# Side-chain swaps in a minibinder against a KTSC domain-containing protein

The target was a KTSC domain-containing protein.

Target sequence: MNMIPVTSSNVASIGYQNGVIEVHFHNGYAYQYTGTSEVLFNEFLNASSKGKFVHQRLKDRFPTYRIR

Starting minibinder: MNKKNAAALARGKPETKSDVEDEFILDLNIIGDMYGGKAFKKLQREYEKEILRIVKTLSVKEAVKEGKKLMKQAKKDAKAAKAAA

This is the structural model for those sequences.
Amino acid sequence: MNMIPVTSSNVASIGYQNGVIEVHFHNGYAYQYTGTSEVLFNEFLNASSKGKFVHQRLKDRFPTYRIR
Amino acid sequence: MNKKNAAALARGKPETKSDVEDEFILDLNIIGDMYGGKAFKKLQREYEKEILRIVKTLSVKEAVKEGKKLMKQAKKDAKAAKAAA
Repeated sequence: MNMIPVTSSNVASIGYQNGVIEVHFHNGYAYQYTGTSEVLFNEFLNASSKGKFVHQRLKDRFPTYRIR
Repeated sequence: MNKKNAAALARGKPETKSDVEDEFILDLNIIGDMYGGKAFKKLQREYEKEILRIVKTLSVKEAVKEGKKLMKQAKKDAKAAKAAA
């Protein structure tokens, strides 16, 4: 999965592949959200607050797995 | 929406200690990003340590209760740290 660096105090990078959004935080934790779409990922890329987007659009909306 | 999430946590919806850790570490990252920024990073790390400690030492139900308390305090501390910076 190709990770795209972002400008955020807590989100380091985000990526998308095959219906999975992956989020890496600066503290070393990483999470995957399954059942997503490329359209949703593009909205994430363009979000002014990556943390707010995670809270409002991803958390508790999609199956979530901590990978680190 | 908030009512549904709060009810799920209040009922002990997380089934394992790993579920509790996942929920609250994510919440800390969100709080830091939304409110604290760079000024909160050092204190955020201390909250992460506390989450890991309560997950290791408390039951799932008690860890949820303590974790919610920690998130409330972390939000206050994040806002205060940013205002002081």

All structures and binding effects here were model predictions, and experiments might show something different.

## M1→Y + L26→W

With the starting design as the template, the predicted interaction with the target suffered in the M1→Y + L26→W variant. Binder L26, in helix 2, had rested against target F25 and Y31, with its backbone hydrogen-bonded to Y31. M1, at the binder's N-terminus, had made no lasting contact.

The variant could not be placed reliably on the target. The large indole of tryptophan may have fitted poorly where leucine had sat, although the swaps were not tested separately. Neither was kept.

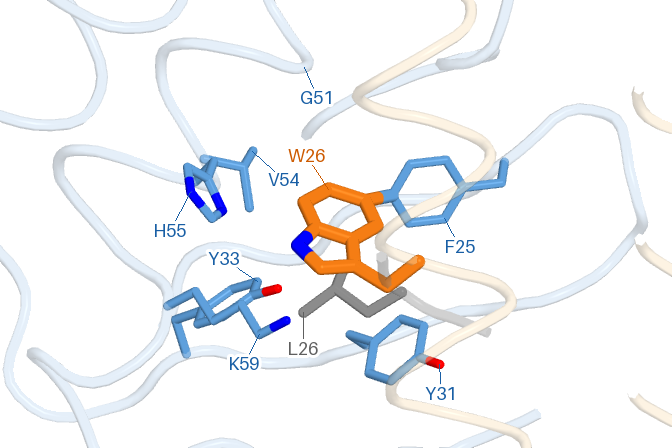
The L26→W swap among target residues including F25, Y31 and V54, with the old side chain in gray, the new one in orange and the target's residues in blue. Throughout, dashed lines are the polar contacts of just the one model drawn; the text counts only contacts that most of the models share.

## E21→F + K41→M

In silico, the affinity of the E21→F + K41→M variant improved greatly over the template's. Binder E21, in helix 2, had formed a hydrogen bond to target Y29 and a salt bridge with target R66, and the phenylalanine lay against those same residues. In helix 3, K41 had donated a hydrogen bond to the backbone of target S9, whereas methionine found no steady partner. The salt bridge from binder E23 to target K59 and the hydrogen bond from binder D33 to target S49 also disappeared.

An aromatic ring can stack favorably with tyrosine and arginine, but the contacts did not clearly explain so large a gain, and neither swap could be credited alone. This variant became the template.

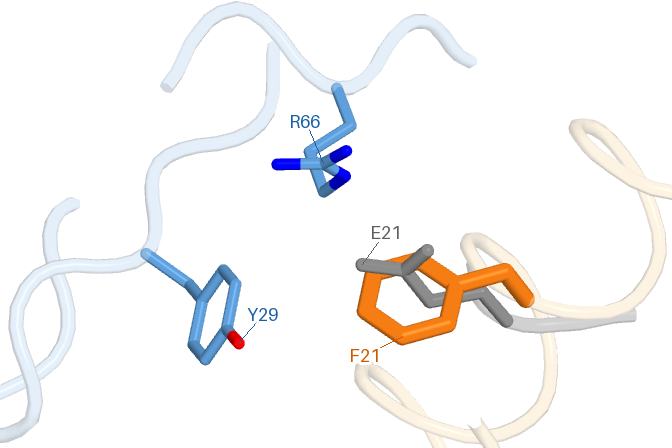
The E21→F swap beside target Y29 and R66.

## L26→Y + N29→Q

The binder bearing L26→Y + N29→Q was predicted to engage the target about as tightly as the template did. Tyrosine at position 26 gave up target F25 but kept touching Y31, reached K59 and T64, and hydrogen-bonded to Y33. A helical turn away, binder N29 had touched target F25 and hydrogen-bonded to N10 and N27. The longer glutamine bonded to target N27 and Y31 and lay against F25 and Y29.

Binder A8 and L9 gained contacts, while F21 lost target R66 and the backbones of binder D22 and D33 lost hydrogen bonds. Gains and losses apparently balanced, and the template was retained.

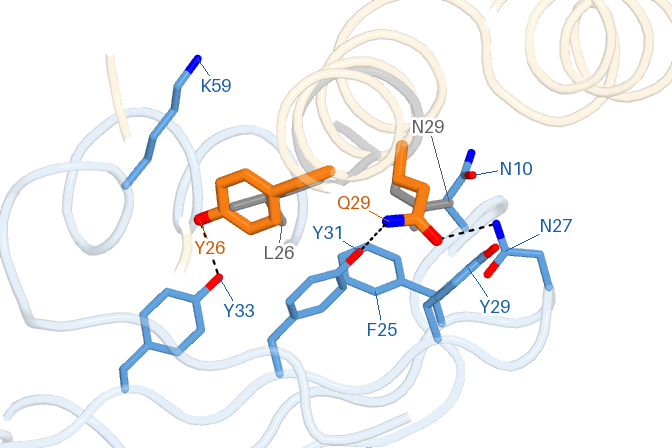
The L26→Y + N29→Q swaps with target N10, F25, N27, Y29, Y31, Y33 and K59.

## N2→L + Q44→H

The predicted effect of N2→L + Q44→H was much weaker binding than the template's. Binder N2, in helix 1, had only grazed target Y65, while Q44, in helix 3, had hydrogen-bonded to N10 in a target loop.

No dependable model of the complex emerged. Histidine is shorter and stiffer than glutamine and may have been unable to reproduce that bond, though a cost from N2→L could not be excluded. Both swaps were dropped.

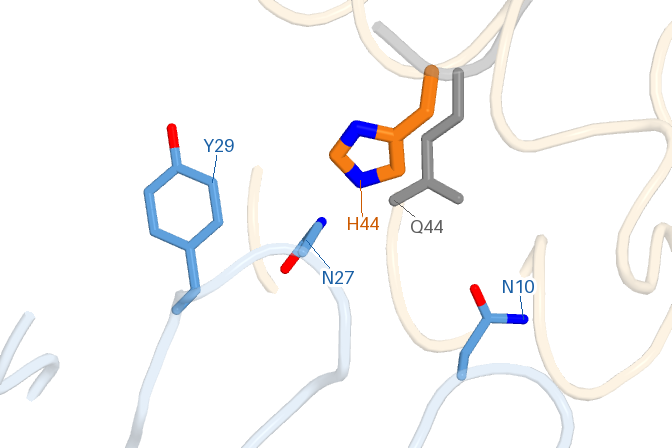
The Q44→H swap near target N10, N27 and Y29.

## N2→W + I30→N

The N2→W + I30→N variant was expected to bind far more weakly than the template. In contrast to the peripheral N2, binder I30 had pressed from helix 2 against V54 and H55 in a target helix.

The variant's position on the target was uncertain. A polar amide is costly to bury without hydrogen-bond partners, which made I30→N a plausible cause, although this pair did not isolate it. The template stayed.

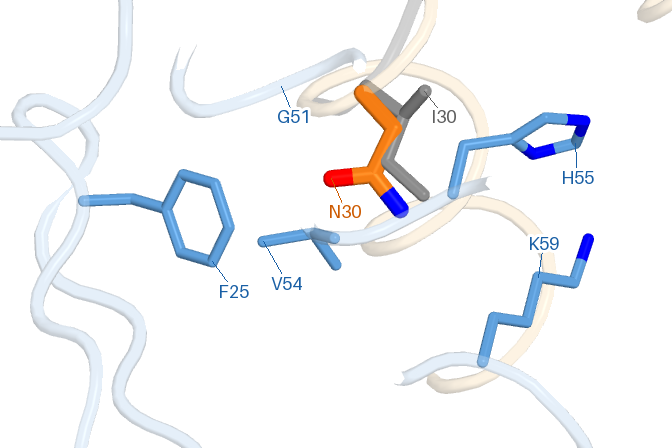
The I30→N swap with target F25, G51, V54, H55 and K59.

## D22→N

The modelled interaction with the target suffered severely when the template received D22→N alone. Binder D22, in helix 2, had lain against target R66 and formed a salt bridge with it, while its backbone hydrogen-bonded to target Y31.

Asparagine preserves nearly the shape of aspartate but removes its charge, and the variant had no well-defined binding mode. The charge pairing with R66 therefore seemed important, and D22 was kept.

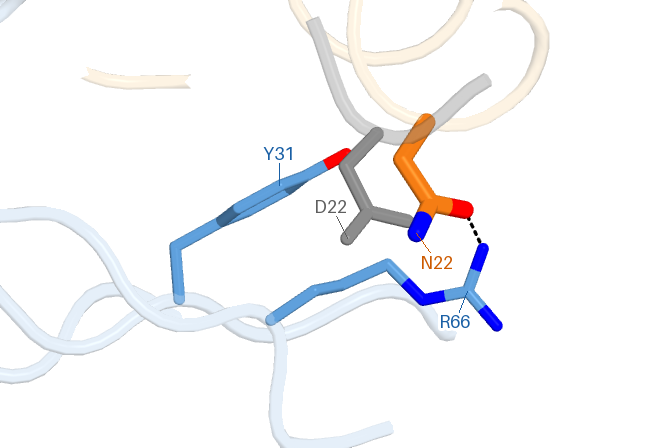
The D22→N swap beside target Y31 and R66.

## L26→I + N29→F

The computed affinity of the L26→I + N29→F variant declined relative to the template's. The β-branched isoleucine touched target Y31 and K59 but no longer F25. Phenylalanine at position 29 spread across target N10, F25, N27 and Y29. Its backbone bonded to N10, but its ring could not replace the side-chain hydrogen bonds of asparagine.

Elsewhere, binder I25 lost target Y29 and the D33 backbone lost target N10, while binder D22 rearranged against target Y31 and E23 regained target K59. The new shapes may have disturbed the seating of helix 2. Neither swap was carried forward.

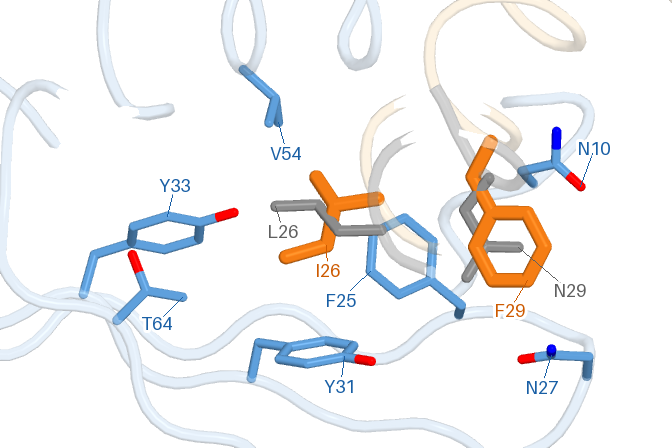
The L26→I + N29→F swaps among target residues including N10, F25, N27 and Y31.

## I30→T

The binder bearing I30→T was predicted to hold the target far less tightly than the template did. Threonine is β-branched like isoleucine, but it offered a smaller, more polar side chain to target V54 and H55, and no convincing complex was obtained.

This isolated swap agreed with the earlier asparagine variant in suggesting that position 30 needed hydrophobic bulk. Isoleucine stayed.

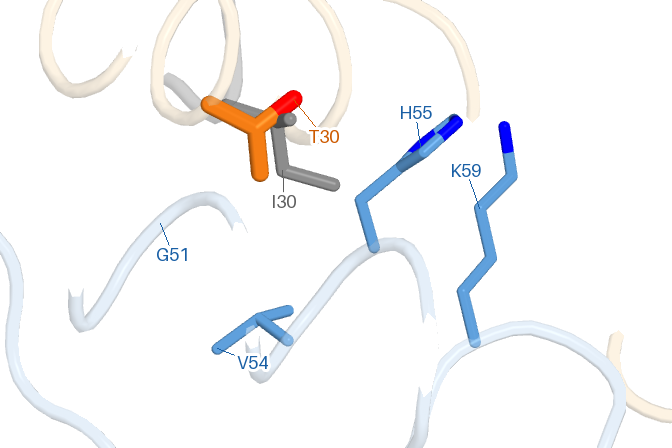
The I30→T swap with target G51, V54, H55 and K59.

## M1→F + L9→R

The expected effect of M1→F + L9→R was to weaken the template's binding. Position 1 made no persistent contact as either residue. In helix 1, binder L9 had brushed target D60, and arginine only skimmed target Y31, T64, Y65 and R66.

A positive charge near target R66 may have been unfavorable, but such faint contacts did not establish a cause. The template was unchanged.

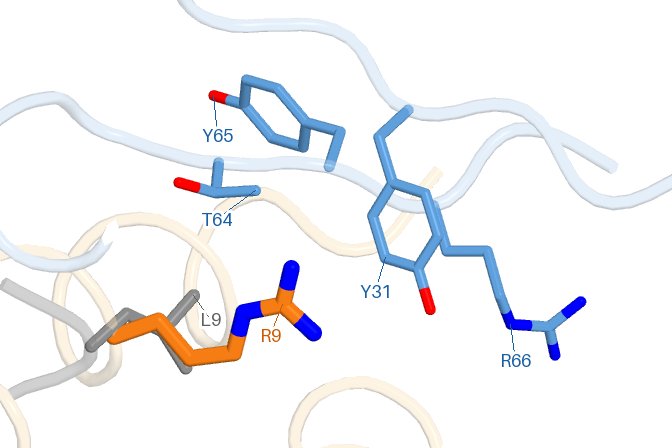
The L9→R swap near target Y31, T64, Y65 and R66.

## R11→K

The R11→K variant was predicted to bind about on par with the template. Neither side chain at this helix 1 position made stable contact with the target. The swap also preserved the positive charge, so it probably changed little that the target could sense. It was not adopted.

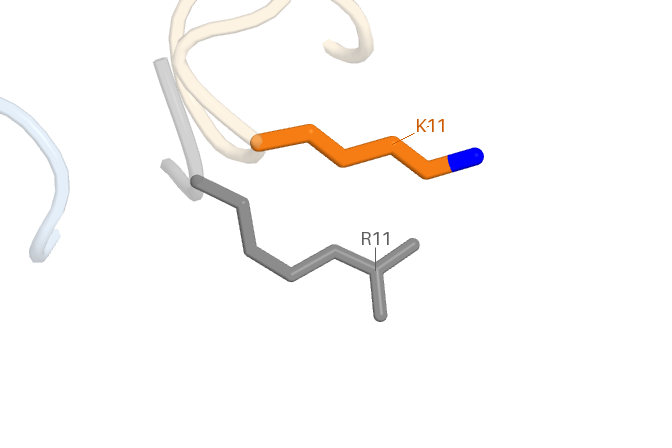
The R11→K swap, with no target residue close enough to be drawn.

## F21→E + N29→P

Compared with the template, the F21→E + N29→P variant suffered greatly in its predicted interaction with the target. The first swap restored the original glutamate where the ring had met target Y29 and R66. The second removed the amide that had bonded to target N10 and N27.

No trustworthy bound arrangement was found. Proline lacks the backbone NH needed for helical hydrogen bonding, so distortion of helix 2 was a reasonable suspicion, though this pair alone could not confirm it. The variant was set aside.

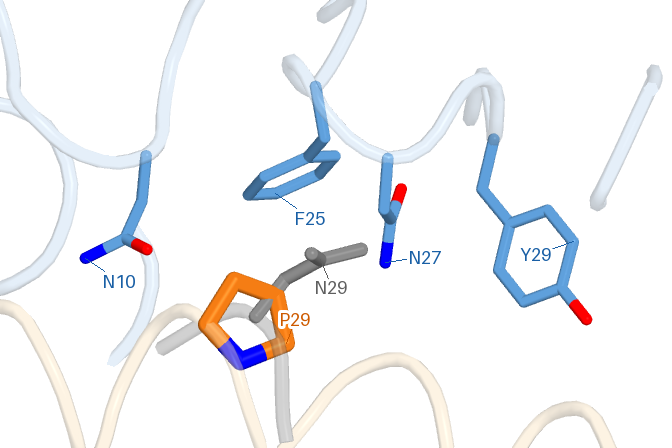
The N29→P swap with target N10, F25, N27 and Y29.

## D27→L + M34→E

In silico, the affinity of the D27→L + M34→E variant fell far below the template's. Both positions lay in helix 2. Leucine still touched target K59 but could not form the salt bridge that binder D27 had made. Binder M34 had covered target G51, K52 and H55, whereas glutamate kept only K52 and added a hydrogen bond to target S49.

Binder E23 regained its salt bridge with target K59, and the D33 backbone lost its bond to target N10. The new polar contacts apparently did not repay the lost charge pair, the reduced nonpolar cover, or both. Neither swap was kept.

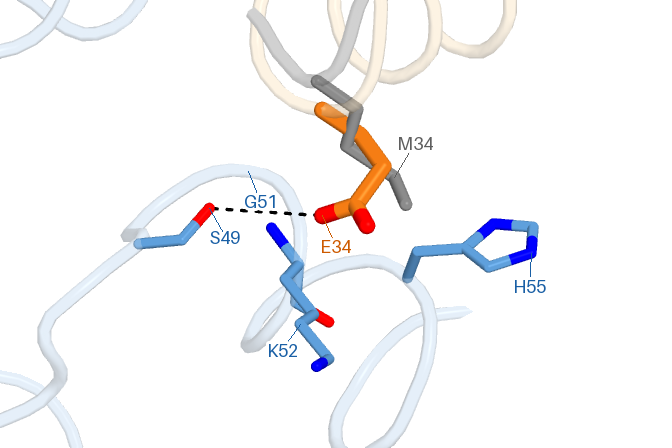
The M34→E swap beside target S49, G51, K52 and H55.

## K3→M + D27→P

The binder bearing K3→M + D27→P was computed to engage the target much less tightly than the template did. Binder K3, in helix 1, had made only glancing contact with target Y65. Proline at position 27 removed the carboxylate that had paired with target K59 and may also have bent helix 2.

The complex could not be modelled with confidence, and each swap's share remained unknown. The template was retained.

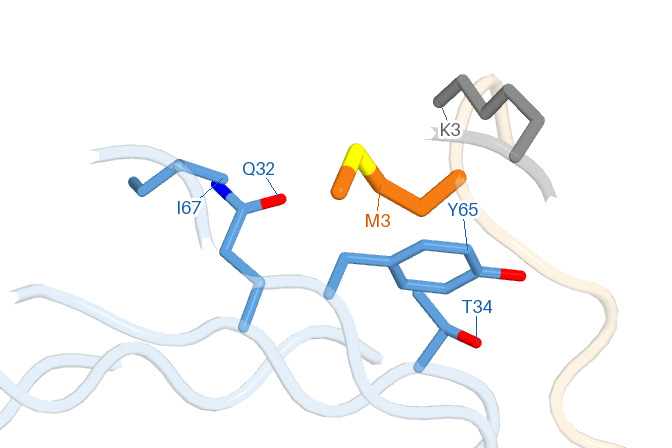
The K3→M swap near target Q32, T34, Y65 and I67, with the variant laid onto the template's pose.

## N5→K + F21→E

The predicted effect of N5→K + F21→E was stronger binding than the template's. Position 5, in helix 1, had no regular target partner before or after. Glutamate at position 21 exchanged the ring's contacts with target Y29 and R66 for a salt bridge with R66, and binder E23 again paired with target K59.

This variant became the template, and it put earlier results in a new light. F21→E had now appeared in both a gain and a loss, which pointed to N29→P as the cause of that loss. The new template also differed from the start only by N5→K + K41→M, so F21 was unnecessary for the improvement. Neither K5 nor M41 had shown steady target contact, which left their benefit unexplained.

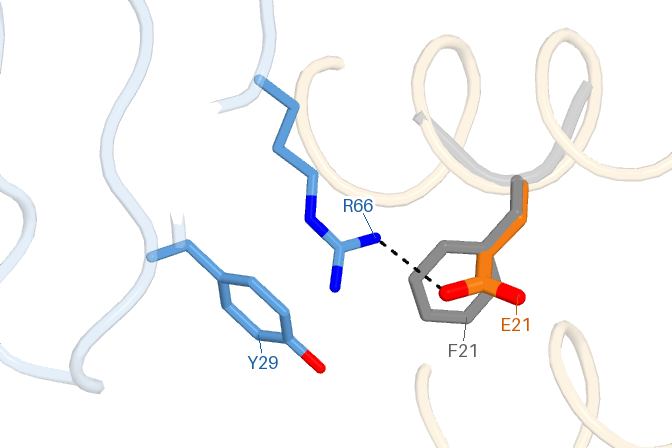
The F21→E swap beside target Y29 and R66.

## E23→Y

The E23→Y variant was expected to bind more strongly than the new template. Binder E23, in helix 2, had formed a salt bridge with target K59 but also sat close to the negative charge of target D60. Tyrosine lay against both and hydrogen-bonded to D60, probably relieving repulsion while adding contact surface.

Binder A10 gained contact with target P63, and E48 moved its hydrogen bond from target N27 to Y29, settling against that residue. Binder N29 and the D33 backbone lost their bonds to target N10. The swap was carried into the template.

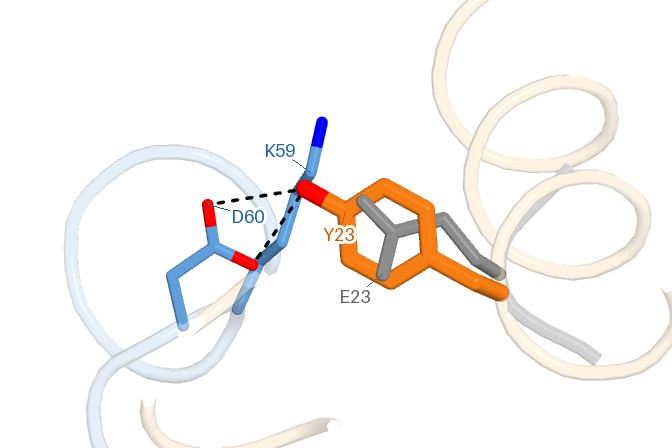
The E23→Y swap beside target K59 and D60.

## A6→L + N29→S

The computed interaction with the target suffered heavily when A6→L + N29→S was introduced into the template. Binder A6, in helix 1, had nestled against target P63 and Y65, close enough for a hydrogen bond between its backbone and that of target T64. Binder N29 had touched target F25 and bonded to N27.

The variant had no reliable placement. Leucine may have blocked the close backbone approach, serine may have been too short to reach its partners, or both. The swaps were discarded.

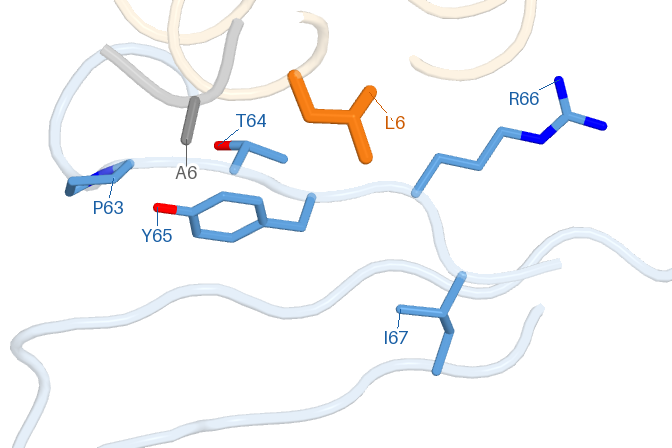
The A6→L swap with target P63, T64, Y65, R66 and I67.

## A6→V + L26→P

In silico, the affinity of the A6→V + L26→P variant declined sharply relative to the template's. Valine added branched bulk where alanine had fitted against target P63 and Y65. Proline removed the leucine that had met target F25 and Y31 and probably strained helix 2.

Either swap could have accounted for the loss, and the bound structure was too uncertain to distinguish them. Neither was adopted.

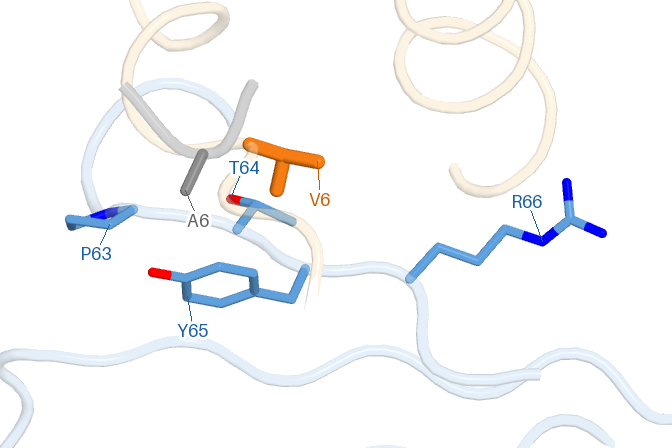
The A6→V swap near target P63, T64, Y65 and R66, with the variant laid onto the template's pose.

## The final design

The best design overall carried N5→K + E23→Y + K41→M, with position 21 returned to glutamate. It was predicted to bind far better than the starting design, and its interface was modelled with confidence.

Final minibinder: MNKKKAAALARGKPETKSDVEDYFILDLNIIGDMYGGKAFMKLQREYEKEILRIVKTLSVKEAVKEGKKLMKQAKKDAKAAKAAA

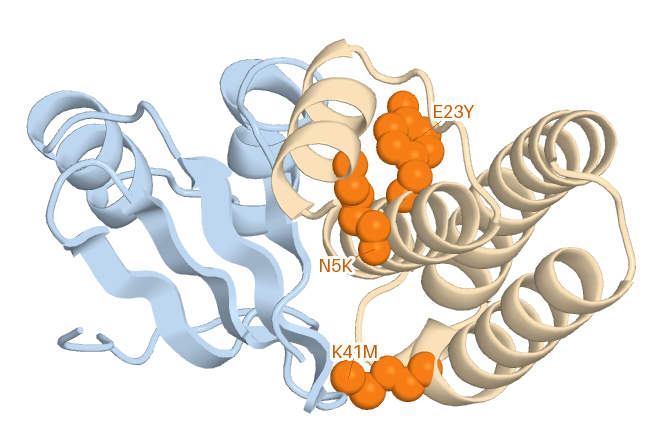
The whole final complex, with the target in pale blue, the binder in pale orange and the side chains that differ from the start as orange spheres.

## What the predictions favored against this target

Helix 2 carried most of the modelled interface. The predictions favored hydrophobic side chains along its center, with binder L26 against target F25 and Y31, I30 against target V54 and H55, and M34 over target G51, K52 and H55. The evidence was clearest for I30. Binder N29 supplied an amide to target N27, and tyrosine at position 26 was tolerated together with glutamine, another amide, at 29.

Around this center, the predictions favored acids facing the target's basic residues: binder D22 and E21 at target R66, and binder D27 at target K59. Only D22 was tested alone, and position 21 also accepted phenylalanine. At position 23, which faced target D60 as well as K59, a neutral aromatic hydrogen-bond donor did better than an acid. Binder D33 bonded to target S8, S9, N10 and G51 but was never varied. Paired swaps more tentatively supported a small residue at position 6 and glutamine at 44, while K5 and M41 accompanied gains for reasons the contacts did not reveal.

The predictions argued against polar replacements for I30, loss of the charge on D22 and, on the evidence of paired swaps, added bulk at position 6, tryptophan at 26 and proline within helix 2.